# Mutating a minibinder against a DUF6916 domain

The surface this binder covers is mostly a sheet of β-strands, with hydrophobic side chains set among polar ones and bordered by loops and a short helix near the N-terminus. It belongs to a DUF6916 domain-containing protein from Vallitalea guaymasensis, and the binder is a 77-residue miniprotein.

Target sequence: MVDLSTLSKIDFDTHINTTFNLSKEDTLVDLELIETRDCSTSKIESFSLLFKGPVDTLYPQDTYSLDHEKMGELNILIVPVDKNEKGIYYEAIFTRFKK

Starting binder sequence: KYKVFPSNAPEPDGILYIKDLDTKDRYYLIEKDGELTLINVDTDEEVEDFYVFKDIVKEAMKSGYLPEDFADNIYIN

Co-folded model of the target and the binder:
Amino acid sequence: MVDLSTLSKIDFDTHINTTFNLSKEDTLVDLELIETRDCSTSKIESFSLLFKGPVDTLYPQDTYSLDHEKMGELNILIVPVDKNEKGIYYEAIFTRFKK
Amino acid sequence: KYKVFPSNAPEPDGILYIKDLDTKDRYYLIEKDGELTLINVDTDEEVEDFYVFKDIVKEAMKSGYLPEDFADNIYIN
């Protein structure tokens, strides 16, 4: 289990277009990390992740176990933010005050 | 319509990320020493629109991610 407080945007940048596997009960679902975005201000260090999942299944806002071949198991809170013919999209936000 | 996002790397100081899903405007609602400040993410400027501020605080309270003592501070006026 990876400690999320140790992660930065750079840790995810090399894993854009790779798959994070969401496991829920008997179901294994592929979420593709399609975007990382810097959301920092003068006082807040922040970044967001955008995942794309299957169009036919909505995963409501919650914390899910995501497994990645290189990064390991991550418990990430994702929020559904958009849907189109290619999938349902989820955003995960990381924020902390700058030192 | 505002959507409230809890942080995956929460600090005890409480930073909420808010997105207007219609306009795509993004905000931080920051609690510090019992005071709430709303910042526009893209401009890095404090939001002084009283109605935007109240609407976002209301959504944050409805989501359960804003502690109840902030609601008391907002209504003290």

All structures and binding effects described here are computed, not measured. Each design is made from, and compared with, the parent sequence, meaning the best one so far. Mutations are always in the binder.

## 1. S7Q and R26S

Together, S7Q and R26S are predicted to impair binding. The binder's loop residue Ser7 hydrogen-bonds to both the backbone and side chain of target Thr95, and the longer glutamine loses the backbone bond. On the third strand, Ser26 removes a positive charge near target Arg37, which might seem helpful, but the two effects cannot be separated.

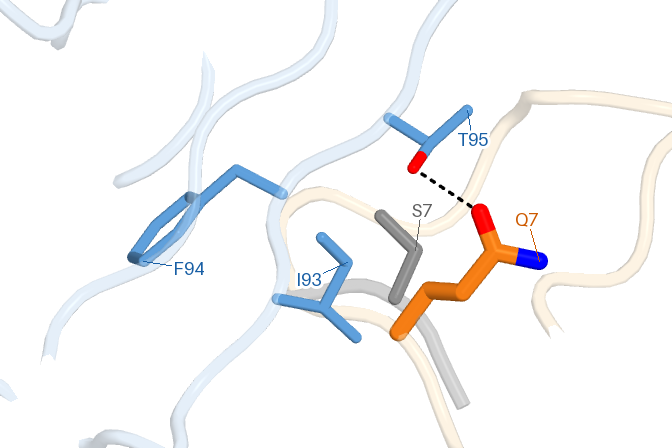
S7Q beside target Ile93, Phe94 and Thr95, with the old side chain gray, the new one orange and target residues blue. Each close-up shows one of several predicted models, with close polar atoms joined by dashes; the text follows the consensus of the predictions, so the two can differ.

## 2. K3G and I15E

The design carrying K3G and I15E ranks worse. Glycine gives up the first-strand contact between binder Lys3 and target Val79. On the second strand, Ile15 lies against target Ile44, Thr95, Arg96 and Phe97, whereas glutamate keeps only Thr95 and Phe97 and brings charge to a largely nonpolar patch. Either mutation could be responsible.

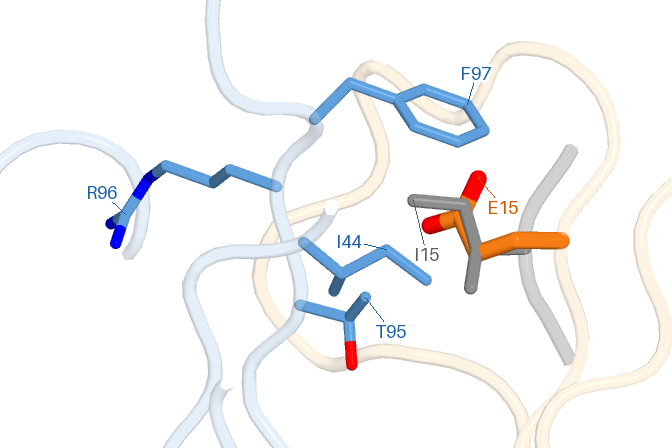
I15E with target Ile44, Thr95, Arg96 and Phe97.

## 3. Y28P

With Y28P, predicted affinity is far lower. Tyr28, on the binder's third strand, rests against target Thr41, Ile44 and Thr95 and hydrogen-bonds to Ser46 and the Cys39 backbone. Proline lacks that reach and may distort the strand. The mutant cannot be placed reliably on the target.

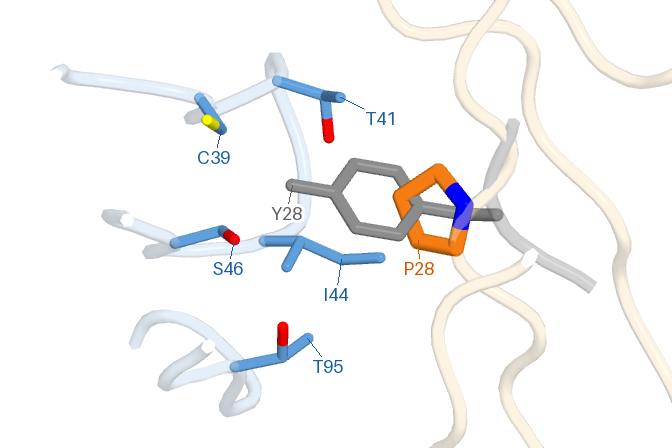
Y28P with target Cys39, Thr41, Ile44, Ser46 and Thr95.

## 4. D44M

D44M is expected to give a weaker binder. From a binder loop, Asp44 hydrogen-bonds to the side chain and backbone of target Ser42. Methionine still touches target Thr41 and Ser42 but makes neither bond, suggesting that this polar edge needs more than packing.

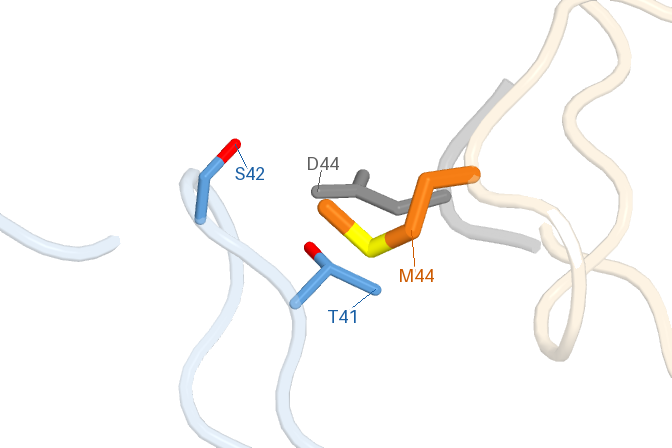
D44M beside target Thr41 and Ser42.

## 5. I15F

I15F is predicted to impair binding. Phenylalanine keeps the binder's contacts with target Ile44, Thr95 and Phe97 but loses Arg96. Both the old and new side chains are hydrophobic, so shape probably matters here, with branched isoleucine fitting better than a flat ring.

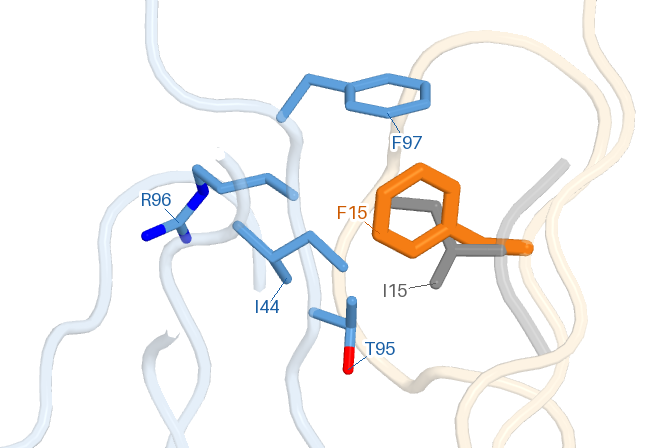
I15F among target Ile44, Thr95, Arg96 and Phe97.

## 6. P6S

P6S is predicted to improve binding, and this design becomes the parent sequence. Binder Pro6, in the loop after the first strand, sits against target Leu77, which serine only grazes. Nearby, however, binder Val4 gains a backbone hydrogen bond to target Gln61, while binder Ser7 and Tyr17 settle against target Thr95 and Glu91, respectively. Removing the rigid proline may let this segment seat better.

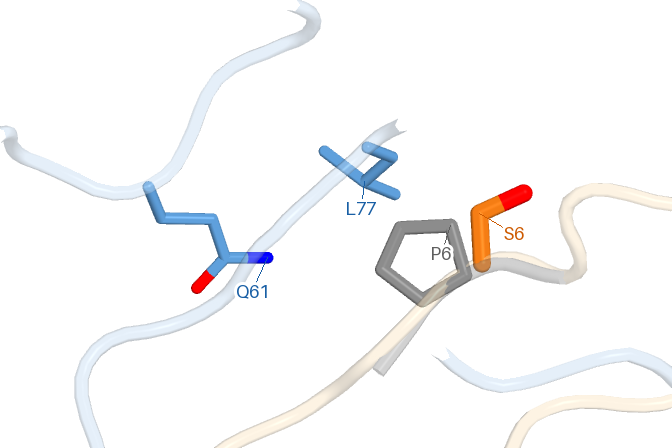
P6S near target Gln61 and Leu77.

## 7. Y28H

Predicted affinity drops with Y28H. Of the contacts made by binder Tyr28, histidine retains only target Ile44, and binder Ser7 also loses its bond to the side chain of target Thr95. The shorter ring probably cannot reach the tyrosine's polar partners.

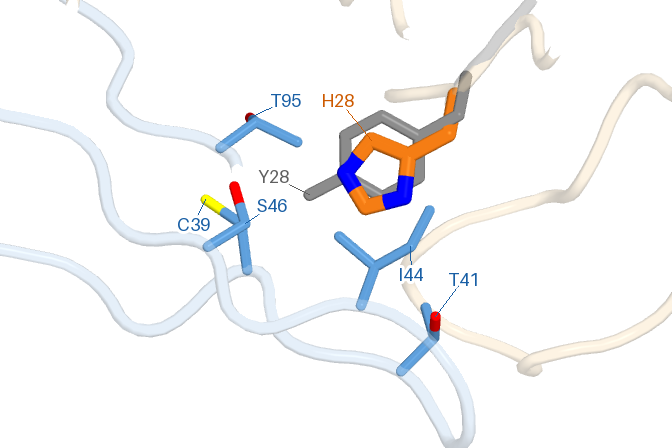
Y28H with target Cys39, Thr41, Ile44, Ser46 and Thr95.

## 8. K3I

The K3I design ranks worse. Binder Lys3 lies against target Val79, but isoleucine only brushes Val79 and Pro80, and binder Leu21 loses contact with target Val81. A more hydrophobic side chain does not guarantee better packing.

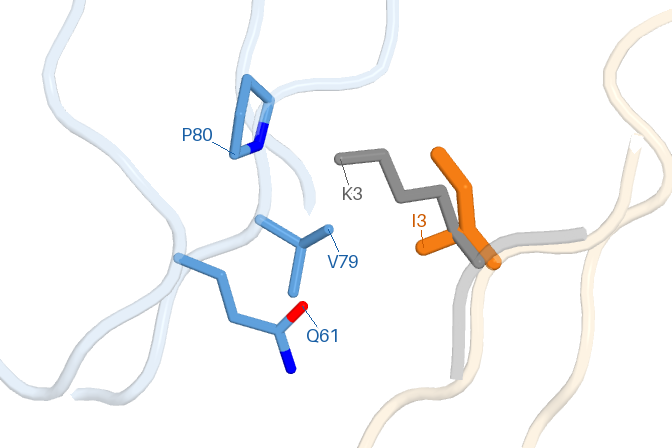
K3I near target Gln61, Val79 and Pro80.

## 9. R26I

R26I is expected to make a much weaker binder. It removes the like-charge pairing of binder Arg26 with target Arg37, yet the modelled complex no longer has a dependable arrangement. The contacts do not explain why, though arginine may have a role within the binder itself.

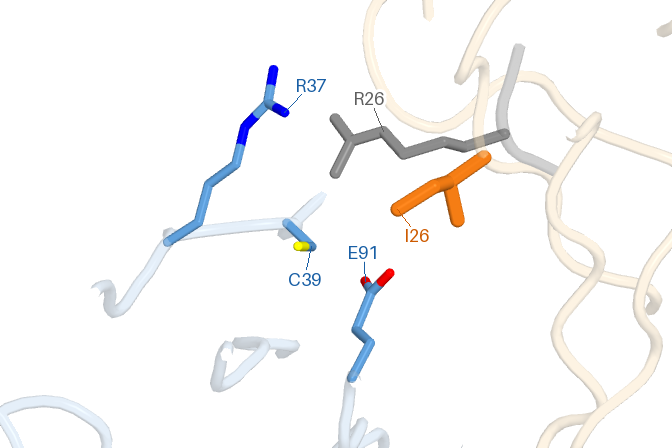
R26I laid onto the parent's pose, near target Arg37, Cys39 and Glu91.

## 10. D13N

D13N raises predicted affinity and is carried forward with P6S in the new parent sequence. The binder's loop residue Asp13 has only a glancing contact with target Phe97, whereas asparagine hydrogen-bonds to the backbone of target Thr95. Its amide can donate a hydrogen bond, which a charged carboxylate cannot, and this plausibly explains the gain.

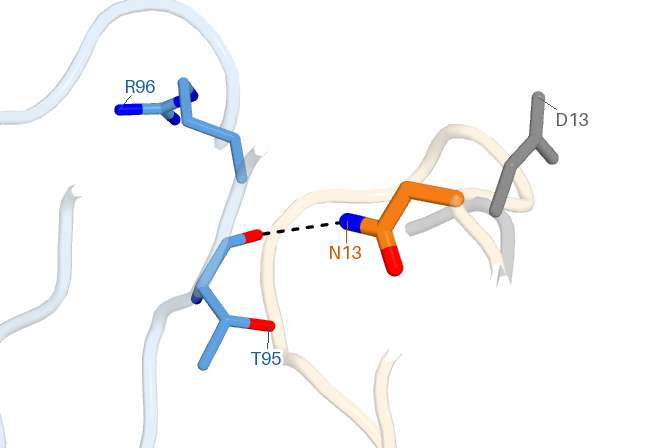
D13N beside target Thr95 and Arg96.

## 11. S7N

S7N is predicted to impair binding severely. Binder Asn7 keeps the serine's hydrogen bonds and packing with target Thr95, and the only contact lost is between binder Pro10 and target Leu4. That hardly explains so large a drop. Since glutamine also appears in a lower-ranked design, space here may be tight.

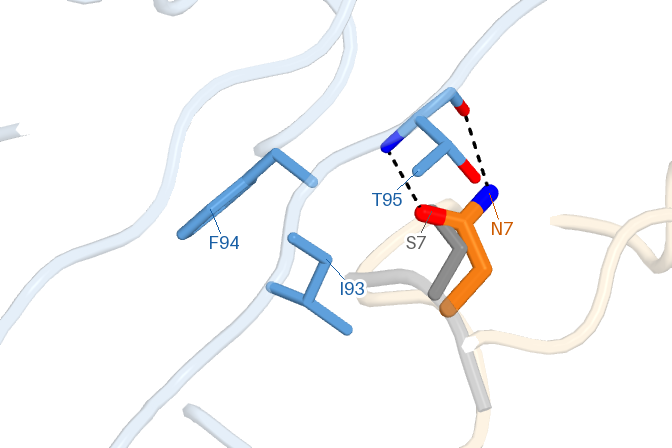
S7N beside target Ile93, Phe94 and Thr95.

## 12. F5I

The F5I design ranks far worse. Phe5, on the binder's first strand, spans target Val79, Glu91 and Ile93, and isoleucine misses Glu91. Binder Ser6 takes over from Val4 in bonding to target Gln61, while binder Asn8 and Pro10 lose target Ile76 and Leu4, respectively. The broad ring may hold this whole segment in position.

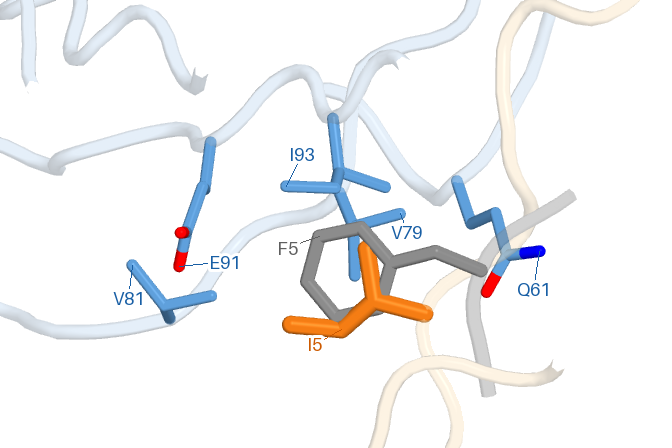
F5I with target Gln61, Val79, Val81, Glu91 and Ile93.

## 13. K3I

Made in the parent that now includes D13N, K3I lowers predicted affinity. This time binder Ile3 does pack against target Val79 and also reaches Val81, while binder Pro10 loses target Leu4. Poor packing at position 3 therefore cannot account for both isoleucine results, and the reason lysine is preferred remains unclear.

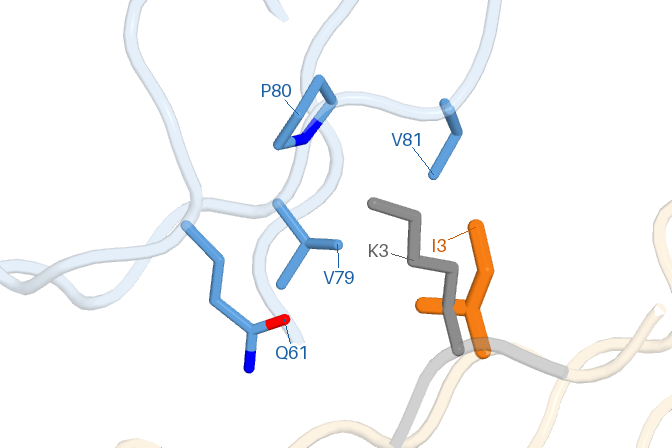
K3I near target Gln61, Val79, Pro80 and Val81.

## 14. S6P

Restoring proline with S6P is expected to give a weaker binder. Binder Pro6 regains target Leu77, but the backbone bond from binder Val4 to target Gln61 disappears, as does the Pro10 contact with target Leu4. This mirrors design 6 and supports the idea that serine helps its neighbours sit well.

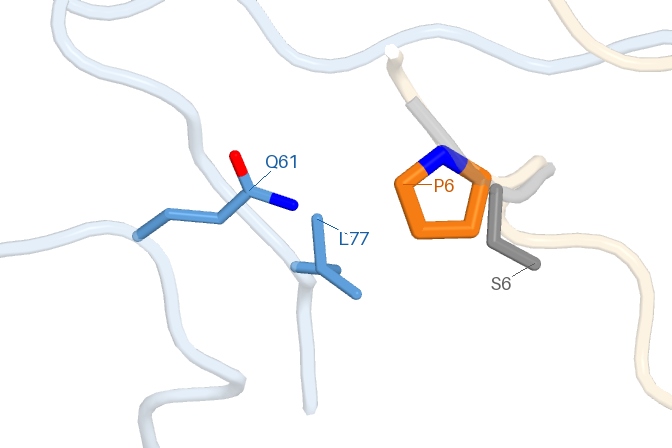
S6P near target Gln61 and Leu77.

## 15. D25K

D25K leaves predicted affinity about the same, and the parent sequence is kept. Neither side chain at this third-strand binder position makes lasting contact with the target. Binder Pro10 loses target Leu4 here too, so that loss alone is a poor explanation for the declines in other designs.

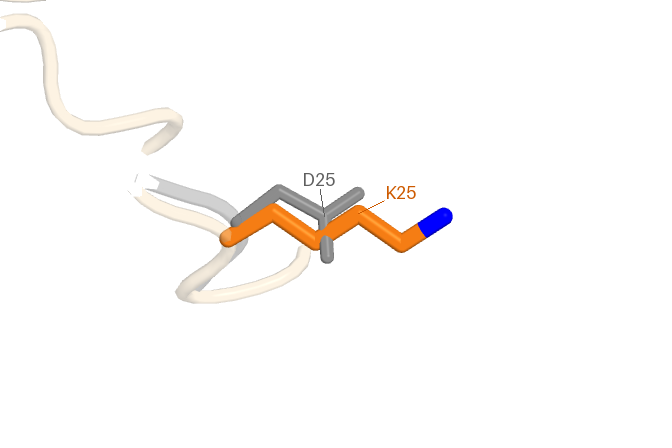
D25K, with no target residue close enough to be drawn.

## 16. Y28H

In the parent carrying P6S and D13N, Y28H is predicted to impair binding. Binder His28 again touches only target Ile44, giving up Thr41, Thr95 and the hydrogen bonds to Cys39 and Ser46. The same pattern in two backgrounds suggests that a small polar ring cannot stand in for tyrosine.

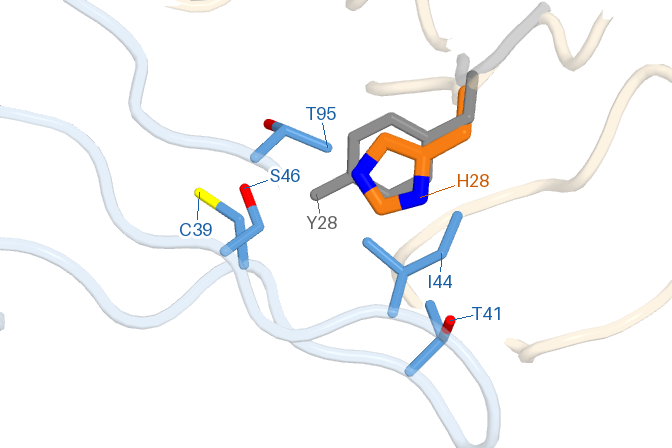
Y28H among target Cys39, Thr41, Ile44, Ser46 and Thr95.

## 17. Y28M

The Y28M design ranks worse. Binder Met28 is long and flexible but, like histidine, keeps only target Ile44, and binder Tyr17 loses its packing against target Glu91. The site appears to need both the tyrosine's ring and its hydroxyl.

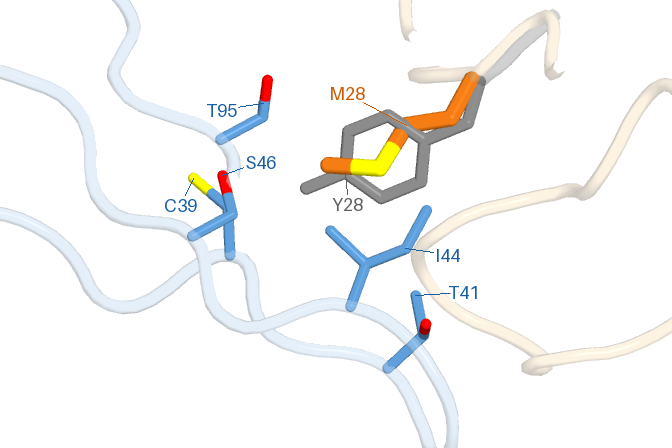
Y28M with target Cys39, Thr41, Ile44, Ser46 and Thr95.

## 18. A9Y and K19L

Combining A9Y and K19L is expected to give a stronger binder, and both enter the parent sequence. In the binder's loop, Ala9 only skims target Phe94, Thr95 and Arg96. Tyrosine packs against these, extends to the helical Leu4 and Ser5, and hydrogen-bonds to the target's Leu7 backbone.

On the binder's second strand, Leu19 trades the lysine's salt bridge with target Glu91 for nonpolar contact with Val81. Binder Ser7 also loses its bond to the side chain of target Thr95. The added packing may outweigh these losses, but neither mutation can be credited alone.

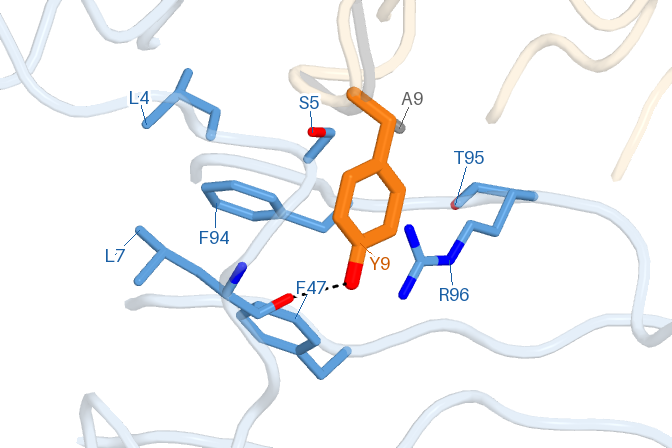
A9Y among target Leu4, Ser5, Leu7, Phe47, Phe94, Thr95 and Arg96.

## 19. S7N and Y75I

Predicted affinity is lower with S7N and Y75I, so neither is kept. Binder Asn7 preserves the serine's contacts with target Thr95, and loop position 75 has no stable target contact before or after. Binder Tyr9 gains a hydrogen bond to target Arg96, while binder Ile30 loses target Ile44. Design 11 makes S7N a suspect, but Y75I may also contribute.

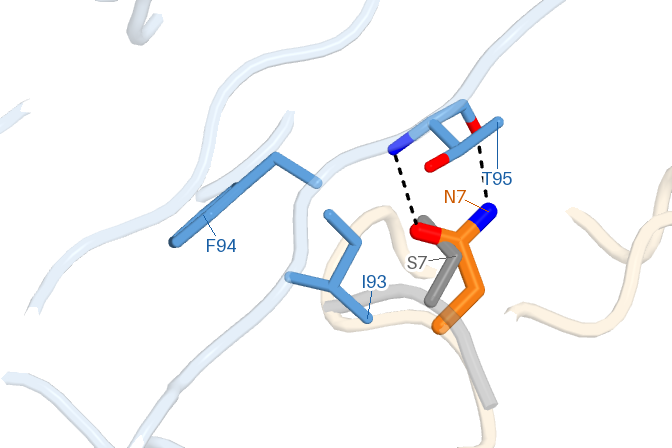
S7N next to target Ile93, Phe94 and Thr95.

## The final design

The best design overall is design 18, which carries P6S, A9Y, D13N and K19L. It ranks far better than the starting binder, and its interface is predicted with confidence.

Final binder sequence: KYKVFSSNYPEPNGILYILDLDTKDRYYLIEKDGELTLINVDTDEEVEDFYVFKDIVKEAMKSGYLPEDFADNIYIN

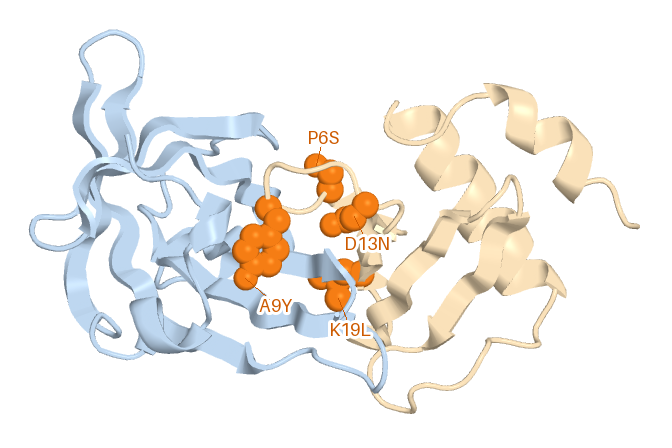
The final complex, with the target pale blue, the binder pale orange and side chains that differ from the start shown as orange spheres.

## What this target wants from a binder

The predictions favor aromatic anchors at two binder positions: Phe5 across target Val79, Glu91 and Ile93, and Tyr28 packed against target Ile44 while bonding to Cys39 and Ser46. They also favor branched Ile15 by target Ile44 and Phe97. As a pair, Tyr9 reaching toward the target's helix and Leu19 against Val81 are preferred.

Among the binder's polar positions, the predictions favor small Ser7 and the Asn13 amide bonding to the backbone of target Thr95, Asp44 bonding to target Ser42, and serine over proline at position 6. Binder Asn8, which bonds to the backbone of target Leu77 and Ile93, and Tyr17, by target Glu91, also help form the interface, though neither is mutated here.

The predictions argue against shrinking the aromatic anchors, enlarging Ser7, putting a ring at position 15 or replacing Asp44 with a nonpolar side chain. They also favor Lys3 and Arg26 over isoleucine, even though Arg26 sits near a like charge.